# Substitutions at the interface between a nanobody and chorismate mutase

A phenylalanine on a helix of *Lentilactobacillus* chorismate mutase was the most distinctive residue of the site examined here, with a nanobody's framework and loops gathered around it. All structures and binding outcomes described below were computed predictions, and none was measured experimentally.

Target sequence: MLTKTDPAWNSSKELTKARKQINQLDESIVALLAKRFETAARIGSIKEKQGLPVFDPTREDAVLERVTSFDPNRDTRQYLWNIYRSIMENTRQFEHDSKEKPKK

Starting nanobody sequence: QVKLEESGGGLVQAGRSLRLSCAASEHISDDYIMGWFRQAPGKERESVAVILLELNLTSYADSVKGRFTISRDNAKKTLYLQMNSLKPEDTAVYYCAAFNILNPDDYSWGQGTQVTVSS

A model of the two together, with the target as the first chain:
Amino acid sequence: MLTKTDPAWNSSKELTKARKQINQLDESIVALLAKRFETAARIGSIKEKQGLPVFDPTREDAVLERVTSFDPNRDTRQYLWNIYRSIMENTRQFEHDSKEKPKK
Amino acid sequence: QVKLEESGGGLVQAGRSLRLSCAASEHISDDYIMGWFRQAPGKERESVAVILLELNLTSYADSVKGRFTISRDNAKKTLYLQMNSLKPEDTAVYYCAAFNILNPDDYSWGQGTQVTVSS
């Protein structure tokens, strides 16, 4: 059993704190993604009513470069690029599926 | 479109401090990431510090951690970069940027302010 004077107790406490921090970040990430899905759907609806194309792969590549340039950590930029591309791909898939199977 | 204007740059001796300001032409909503970038001669522009306004979450380049602090004042529509313990390697043109995370076409850059750190 660990006590407050054991070095292992302090390490376990630090790990517990770090895990709480990552959980809070995950909650924020999900909330922002939910807002992003809603906003993207609104933009897509506006474009459809105006007869504008919904998908523009050249624009998406420019967006990826711009968004990832905000990452101050050069080591994570390629991983962030992959993550953000997946966000955009899934957003398009969700909008496609919503048009094919409208909500009741 | 939001316009951004940087100020507070100048010539300072190494080890001293500067505070940069970035004034926005209008209120910037919490849907934005704002940040400071810098570009030294012959080098690519790099992200120095960013803040996600909705969550007040900050991130810094390793080269400035512990020395630089990004902050904002919503009442004054101003973003700040406090630069302490300046080094000659911090010499660059510093740019402010704002980027709407919900609409990637909604972004703005300032024109830059020069910071020169002498030995």
């Amino acid at each position: 059993m660990l006590t407050k004077t054991d070095p292992a107790w302090n390490s376990s406490k630090e790990l517990t704190k770090a895990r709480k921090q990552i959980n809070q970040l995950d909650e924020s990430i999900v909330a922002l993604l939910a807002k992003r899905f809603e906003t993207a759907a609104r933009i897509g609806s506006i474009k459809e009513k105006q007869g504008l194309p919904v998908f523009d792969p050249t624009r998406e590549d420019a967006v990826l470069e711009r968004v990832t340039s905000f990452d101050p950590n050069r080591d994570t930029r390629q991983y962030l690029w992959n993550i953000y591309r997946s966000i955009m791909e899934n957003t398009r898939q969700f909008e496609h599926d919503s048009k094919e199977k409208p909500k009741k | 479109q939001v316009k951004l204007e940087e100020s507070g740059g100048g010539l300072v001796q190494a080890g001293r401090s500067l505070r940069l300001s970035c004034a926005a032409s209008e209120h910037i909503s919490d849907d934005y990431i704002m940040g400071w970038f810098r570009q030294a001669p012959g080098k690519e522009r790099e992200s120095v510090a960013v803040i996600l306004l909705e969550l007040n979450l900050t991130s810094y380049a390793d080269s400035v951690k512990g020395r630089f602090t990004i902050s904002r004042d919503n009442a004054k529509k101003t973003l700040y970069l406090q630069m302490n313990s300046l080094k000659p390697e911090d010499t660059a043109v510093y740019y402010c940027a704002a980027f709407n995370i919900l609409n990637p076409d909604d972004y703005s850059w300032g024109q830059g302010t020069q910071v020169t750190v002498s030995s």

Residues are numbered sequentially along each chain, not by an antibody scheme. The phenylalanine, target F70, was initially surrounded by binder I33, F37, S47, V50, A97 and F99, while CDR3 extended across the neighbouring helical surface. Each step made one mutation in the parent sequence, meaning the best design up to that point.

## 1. Y to R at position 107

Binder Y107, in CDR3, lay against target R66 and was replaced with arginine. Against the target, the variant was predicted to perform far worse than the parent sequence, which was retained. No reliable binding arrangement emerged. Loss of the aromatic ring's packing was a likely cause, perhaps aggravated by placing one positive charge beside another.

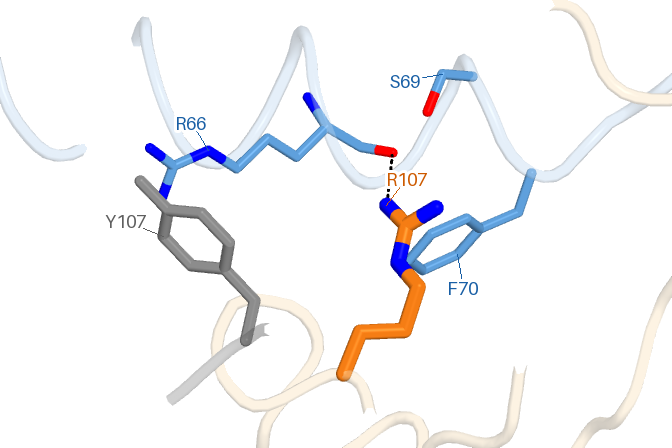
Y to R at position 107, with the old side chain in gray, the new one in orange and target R66, S69 and F70 in blue. Dashes in these pictures mark polar contacts in a single prediction; the text follows the consensus of the predictions, so the two can differ.

## 2. P to D at position 104

Aspartate replaced CDR3 residue P104, which rested on target V63 and formed a backbone hydrogen bond to target R66. The prediction was severely impaired binding, and the mutation was discarded. The variant could not be placed with confidence. Proline probably restrained the loop while offering a nonpolar surface to the valine, and aspartate would do neither.

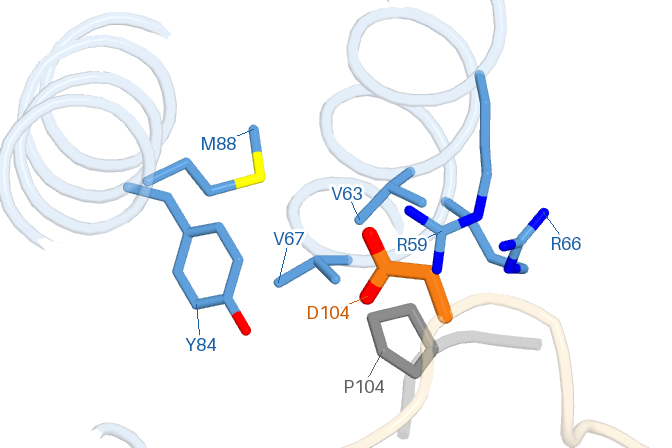
P to D at position 104, superimposed on the parent's pose, with target R59, V63, R66 and V67.

## 3. Y to T at position 107

The binder tyrosine contacting target R66 was next exchanged for threonine. The modelled complex bound less tightly than that of the parent sequence, so tyrosine stayed. The new contacts were uncertain, but a short, branched side chain presumably could not supply the ring's broad surface, despite also carrying a hydroxyl.

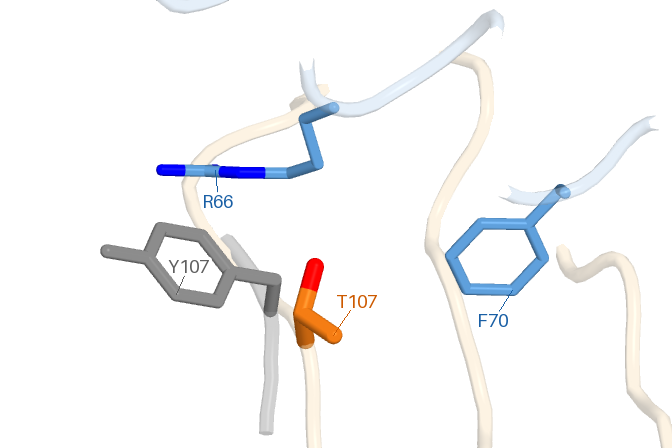
Y to T at position 107, with target R66 and F70.

## 4. Y to E at position 107

Glutamate was substituted for the same binder tyrosine beside target R66. Predicted binding of this mutant was greatly diminished, and it was set aside. Although a salt bridge was chemically conceivable, no dependable structure was obtained. With both charges faring badly, the position appeared to depend on aromatic packing more than on electrostatics.

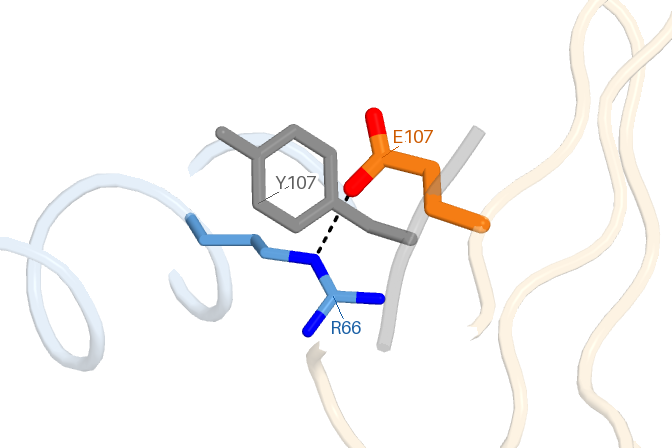
Y to E at position 107, beside target R66.

## 5. I to M at position 33

CDR1 residue I33, which touched target F70, was changed to methionine. Checked in silico, the mutation looked like a wash, and the parent sequence kept isoleucine. Methionine also lay against F70, suggesting that either nonpolar side chain could cover this edge of the ring.

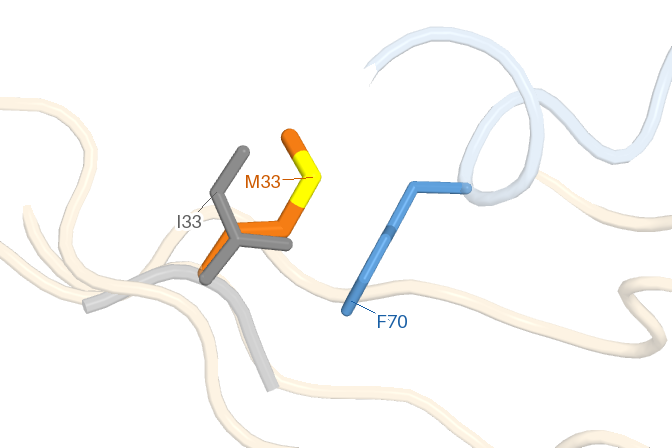
I to M at position 33, beside target F70.

## 6. P to I at position 104

Isoleucine replaced binder P104, the contact for target V63 and backbone partner of target R66. Relative to the parent sequence, the computed binding outcome was a loss, and proline was kept. The variant's placement was unresolved. Its smaller penalty than aspartate's suggested that nonpolar character helped, but could not substitute for proline's shape and rigidity.

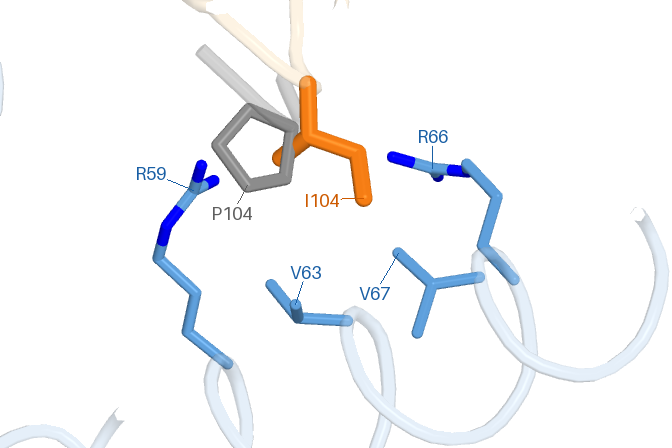
P to I at position 104, with target R59, V63, R66 and V67.

## 7. L to W at position 102

CDR3 residue L102, nestled among target K35, R36 and T39, was enlarged to tryptophan. The variant was predicted to perform much worse against the target than the parent sequence and was dropped. No trustworthy arrangement was found. The indole was plausibly too bulky for a recess that accommodated leucine.

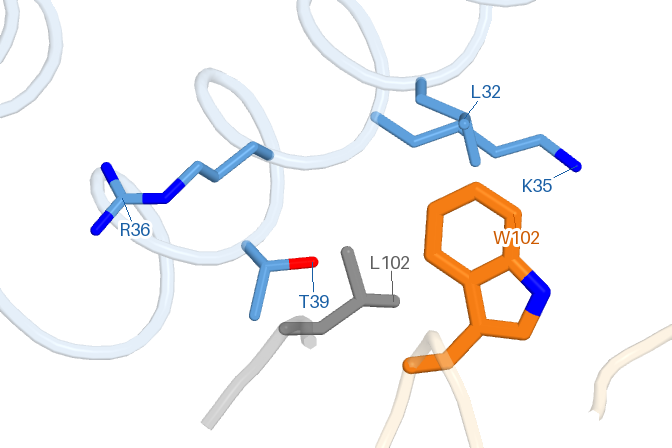
L to W at position 102, with target L32, K35, R36 and T39.

## 8. L to E at position 102

The same binder leucine, against target K35, R36 and T39, was changed to glutamate. Modelling indicated strongly impaired binding, so leucine remained. New contacts could not be assigned. Lysine and arginine have long hydrocarbon stems beneath their charged tips, and this patch probably rewarded packing on those stems over charge pairing.

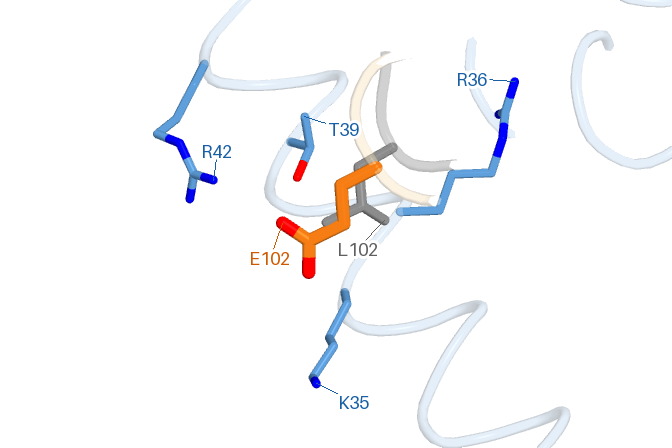
L to E at position 102, with target K35, R36, T39 and R42.

## 9. G to N at position 35

Asparagine was introduced at CDR1 residue G35, which only grazed target F70. The mutant's expected binding was sharply diminished, and the parent sequence stood. The complex had no well-defined geometry. Glycine's lack of a side chain may have left room that the target ring or the surrounding binder residues needed.

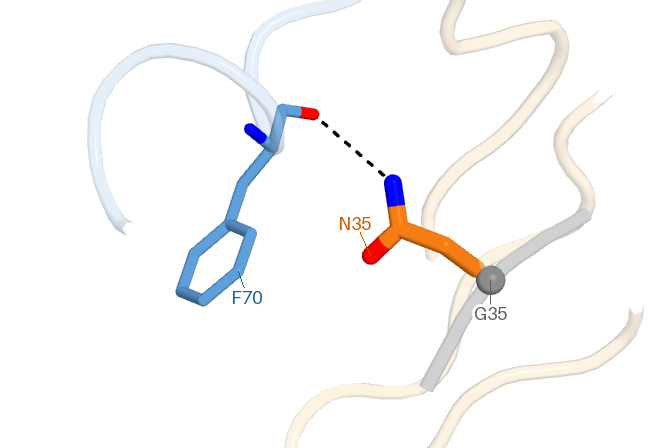
G to N at position 35, beside target F70.

## 10. S to F at position 59

CDR2 residue S59, which met P72 in a target loop, became phenylalanine. In silico, this looked like a major downgrade, and it was not adopted. The binder could not be positioned reliably. Aromatic rings often pack well on proline, but there may have been too little space for one here.

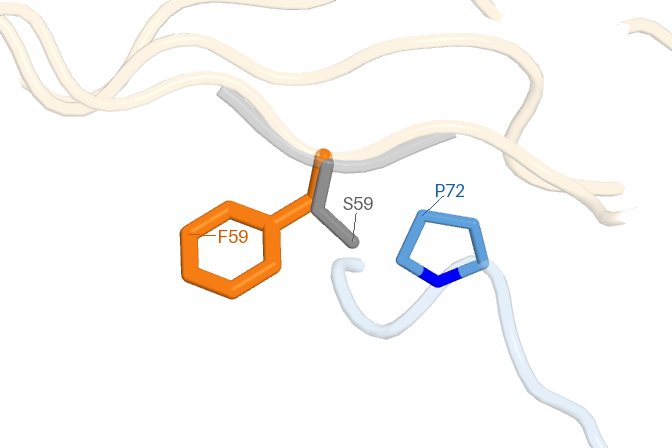
S to F at position 59, beside target P72.

## 11. D to Y at position 31

Tyrosine replaced CDR1 residue D31, which made only marginal contact with target K35. Compared with the parent sequence, the predicted binding outcome was a gain, and the variant became the new parent. Y31 lay against target L32 and K35, while the salt bridge from binder E54 to K35 disappeared. Covering the leucine and the lysine stem with a ring apparently outweighed that loss.

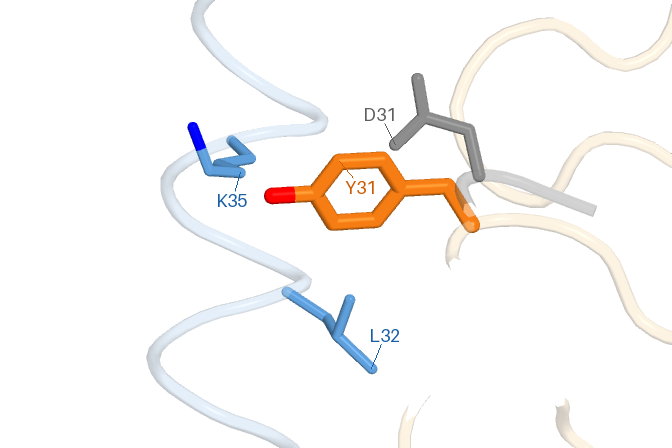
D to Y at position 31, with target L32 and K35.

## 12. Y to R at position 107

With Y31 now in the binder, arginine was again substituted for Y107, which still rested on target R66. The variant was predicted to perform far worse than the parent sequence and was rejected. Once more there was no convincing placement, suggesting that the added CDR1 packing could not compensate for losing this ring.

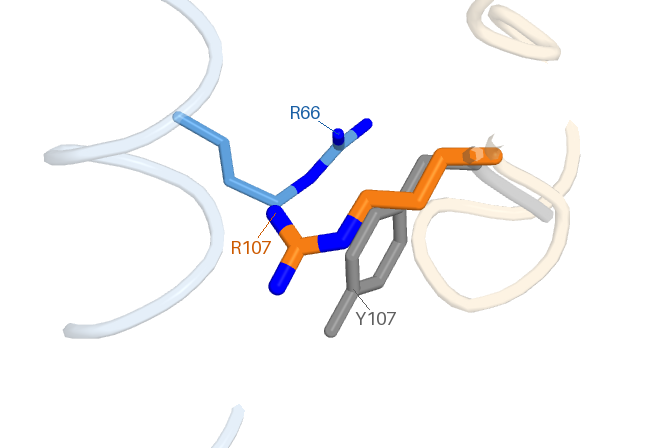
Y to R at position 107, beside target R66.

## 13. E to L at position 54

CDR2 residue E54, now without its salt bridge and only brushing target L32, was changed to leucine. The calculation indicated improved binding, and the mutation joined Y31 in the parent sequence. L54 packed against target L32, probably extending the nonpolar patch begun by the tyrosine. Elsewhere, binder N103 gained contact with target I43 and binder L55 lost contact with target S28, so the benefit may not have been wholly local.

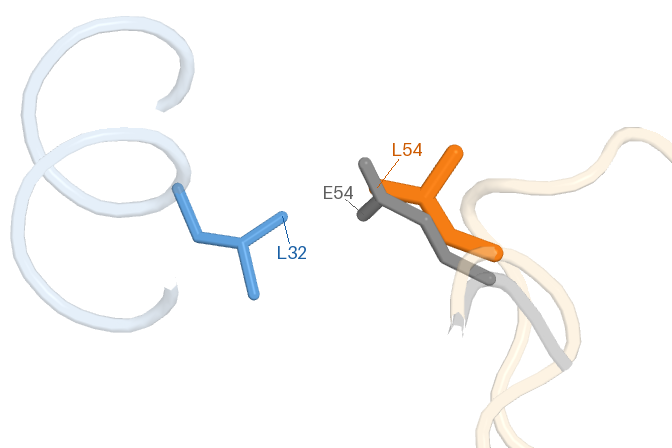
E to L at position 54, beside target L32.

## 14. Y to K at position 31

Binder Y31, covering target L32 and K35, was exchanged for lysine. Predicted binding of the mutant was greatly diminished, and tyrosine was retained. K31 found no stable partner on the target. Binder L102 also lost target R36 and T39, and binder N103 lost target I43. Removing the ring, perhaps with added repulsion from target K35, seemed to loosen the binder along this helix.

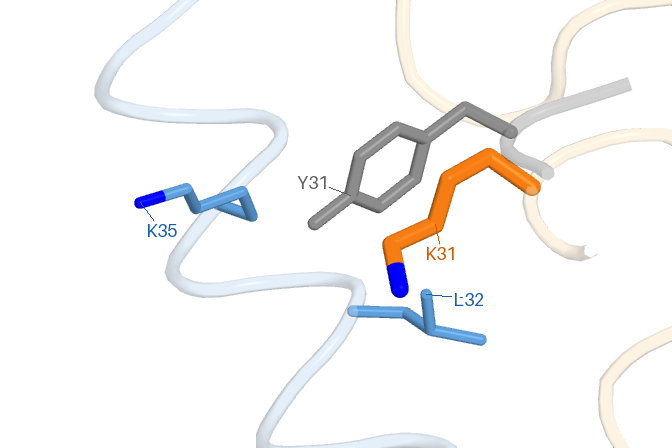
Y to K at position 31, with target L32 and K35.

## 15. F to L at position 99

Leucine replaced CDR3 residue F99, which contacted target V67 and F70. Checked in silico, this looked like a large upgrade, and it was carried forward with Y31 and L54. L99 preserved both contacts and also met target R66. A smaller, nonplanar side chain may have let the loop settle more closely against the helix.

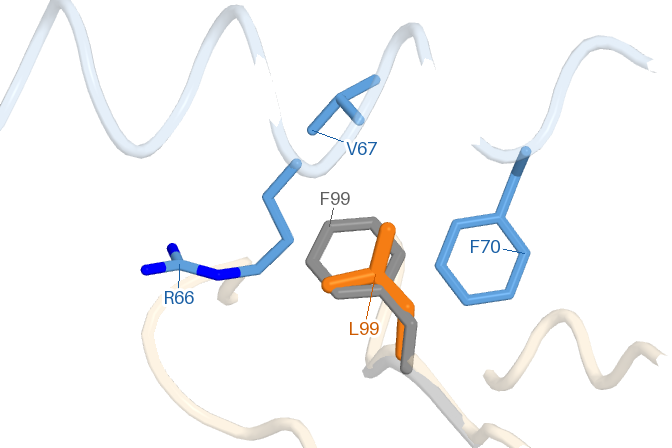
F to L at position 99, with target R66, V67 and F70.

## 16. A to D at position 98

CDR3 residue A98, in only glancing contact with target F70, was changed to aspartate. Against the updated parent sequence, the computed binding outcome was a heavy loss, and alanine stayed. No reliable contacts were available to explain it. A charge at the base of CDR3 might have been costly to bury or might have distorted the loop.

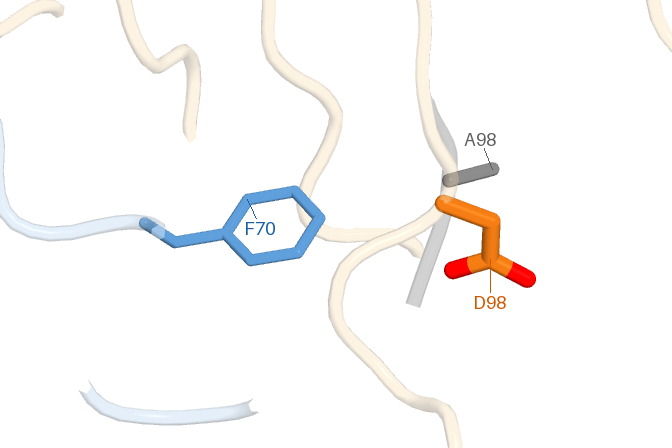
A to D at position 98, superimposed on the parent's pose, with target F70.

## 17. G to F at position 35

Phenylalanine was placed at binder G35, on the fringe of target F70. The complex was predicted to bind far less tightly than that of the parent sequence, so glycine was kept. The binding geometry was again uncertain. Since polar asparagine and nonpolar phenylalanine both fared badly, lack of space was the simplest inference.

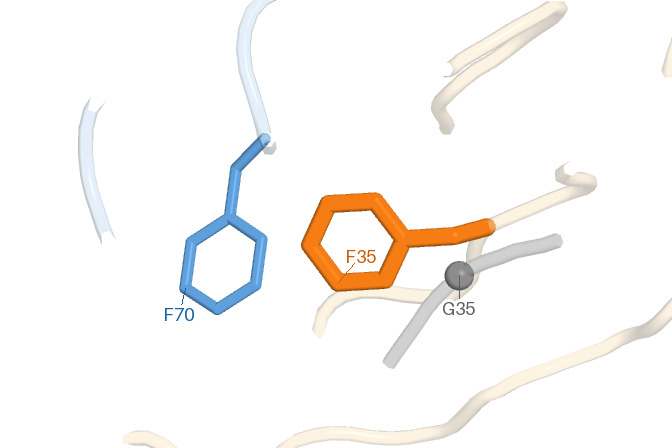
G to F at position 35, beside target F70.

## 18. P to R at position 104

Arginine replaced binder P104, which still touched target V63 and hydrogen-bonded through its backbone to target R66. The variant was predicted to perform far worse than the parent sequence and was not kept. Both contacts survived, and binder L55 regained target S28, but R104 came close to the positively charged target R36. Repulsion probably added to the loss of proline's rigidity, which every substitution here shared.

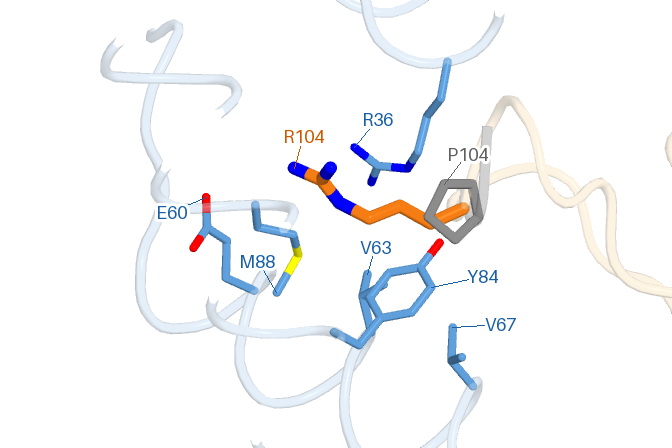
P to R at position 104, with target R36, E60, V63 and V67.

## The resulting design and the preferences of the site

The best design overall combined D to Y at position 31, E to L at position 54 and F to L at position 99. It was predicted to bind far better than the starting nanobody, with a confidently modelled interface.

Final nanobody sequence: QVKLEESGGGLVQAGRSLRLSCAASEHISDYYIMGWFRQAPGKERESVAVILLLLNLTSYADSVKGRFTISRDNAKKTLYLQMNSLKPEDTAVYYCAALNILNPDDYSWGQGTQVTVSS

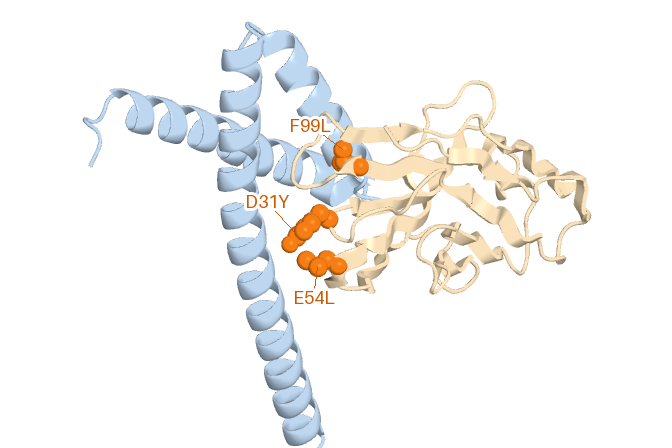
The whole final complex, with the target in pale blue, the binder in pale orange and side chains differing from the start as orange spheres.

The predictions favored a largely nonpolar, uncrowded pocket for target F70, formed by binder I33, F37, S47, V50, A97 and L99, with S47 also hydrogen-bonding to its backbone. Leucine suited position 99 much better than phenylalanine, while methionine was tolerated at 33. Around target L32, an aromatic residue at binder position 31 and an aliphatic one at 54 were preferred to the charged residues tried.

In CDR3, the predictions favored leucine at 102 against target K35, R36 and T39, proline at 104 against target V63, and tyrosine at 107, which in the final model both packed against and hydrogen-bonded to target R66. Salt bridges joined binder D105 to target R59 and binder E46 to target R74, although neither was probed by mutation.

The changes to avoid, on these predictions, were added bulk at binder positions 35, 59 and 102, and charge at 31, 98, 102, 104 and 107. Although the site was rich in lysine and arginine, the modelled gains came from well-fitted, uncharged side chains, and every newly introduced acid was disfavored.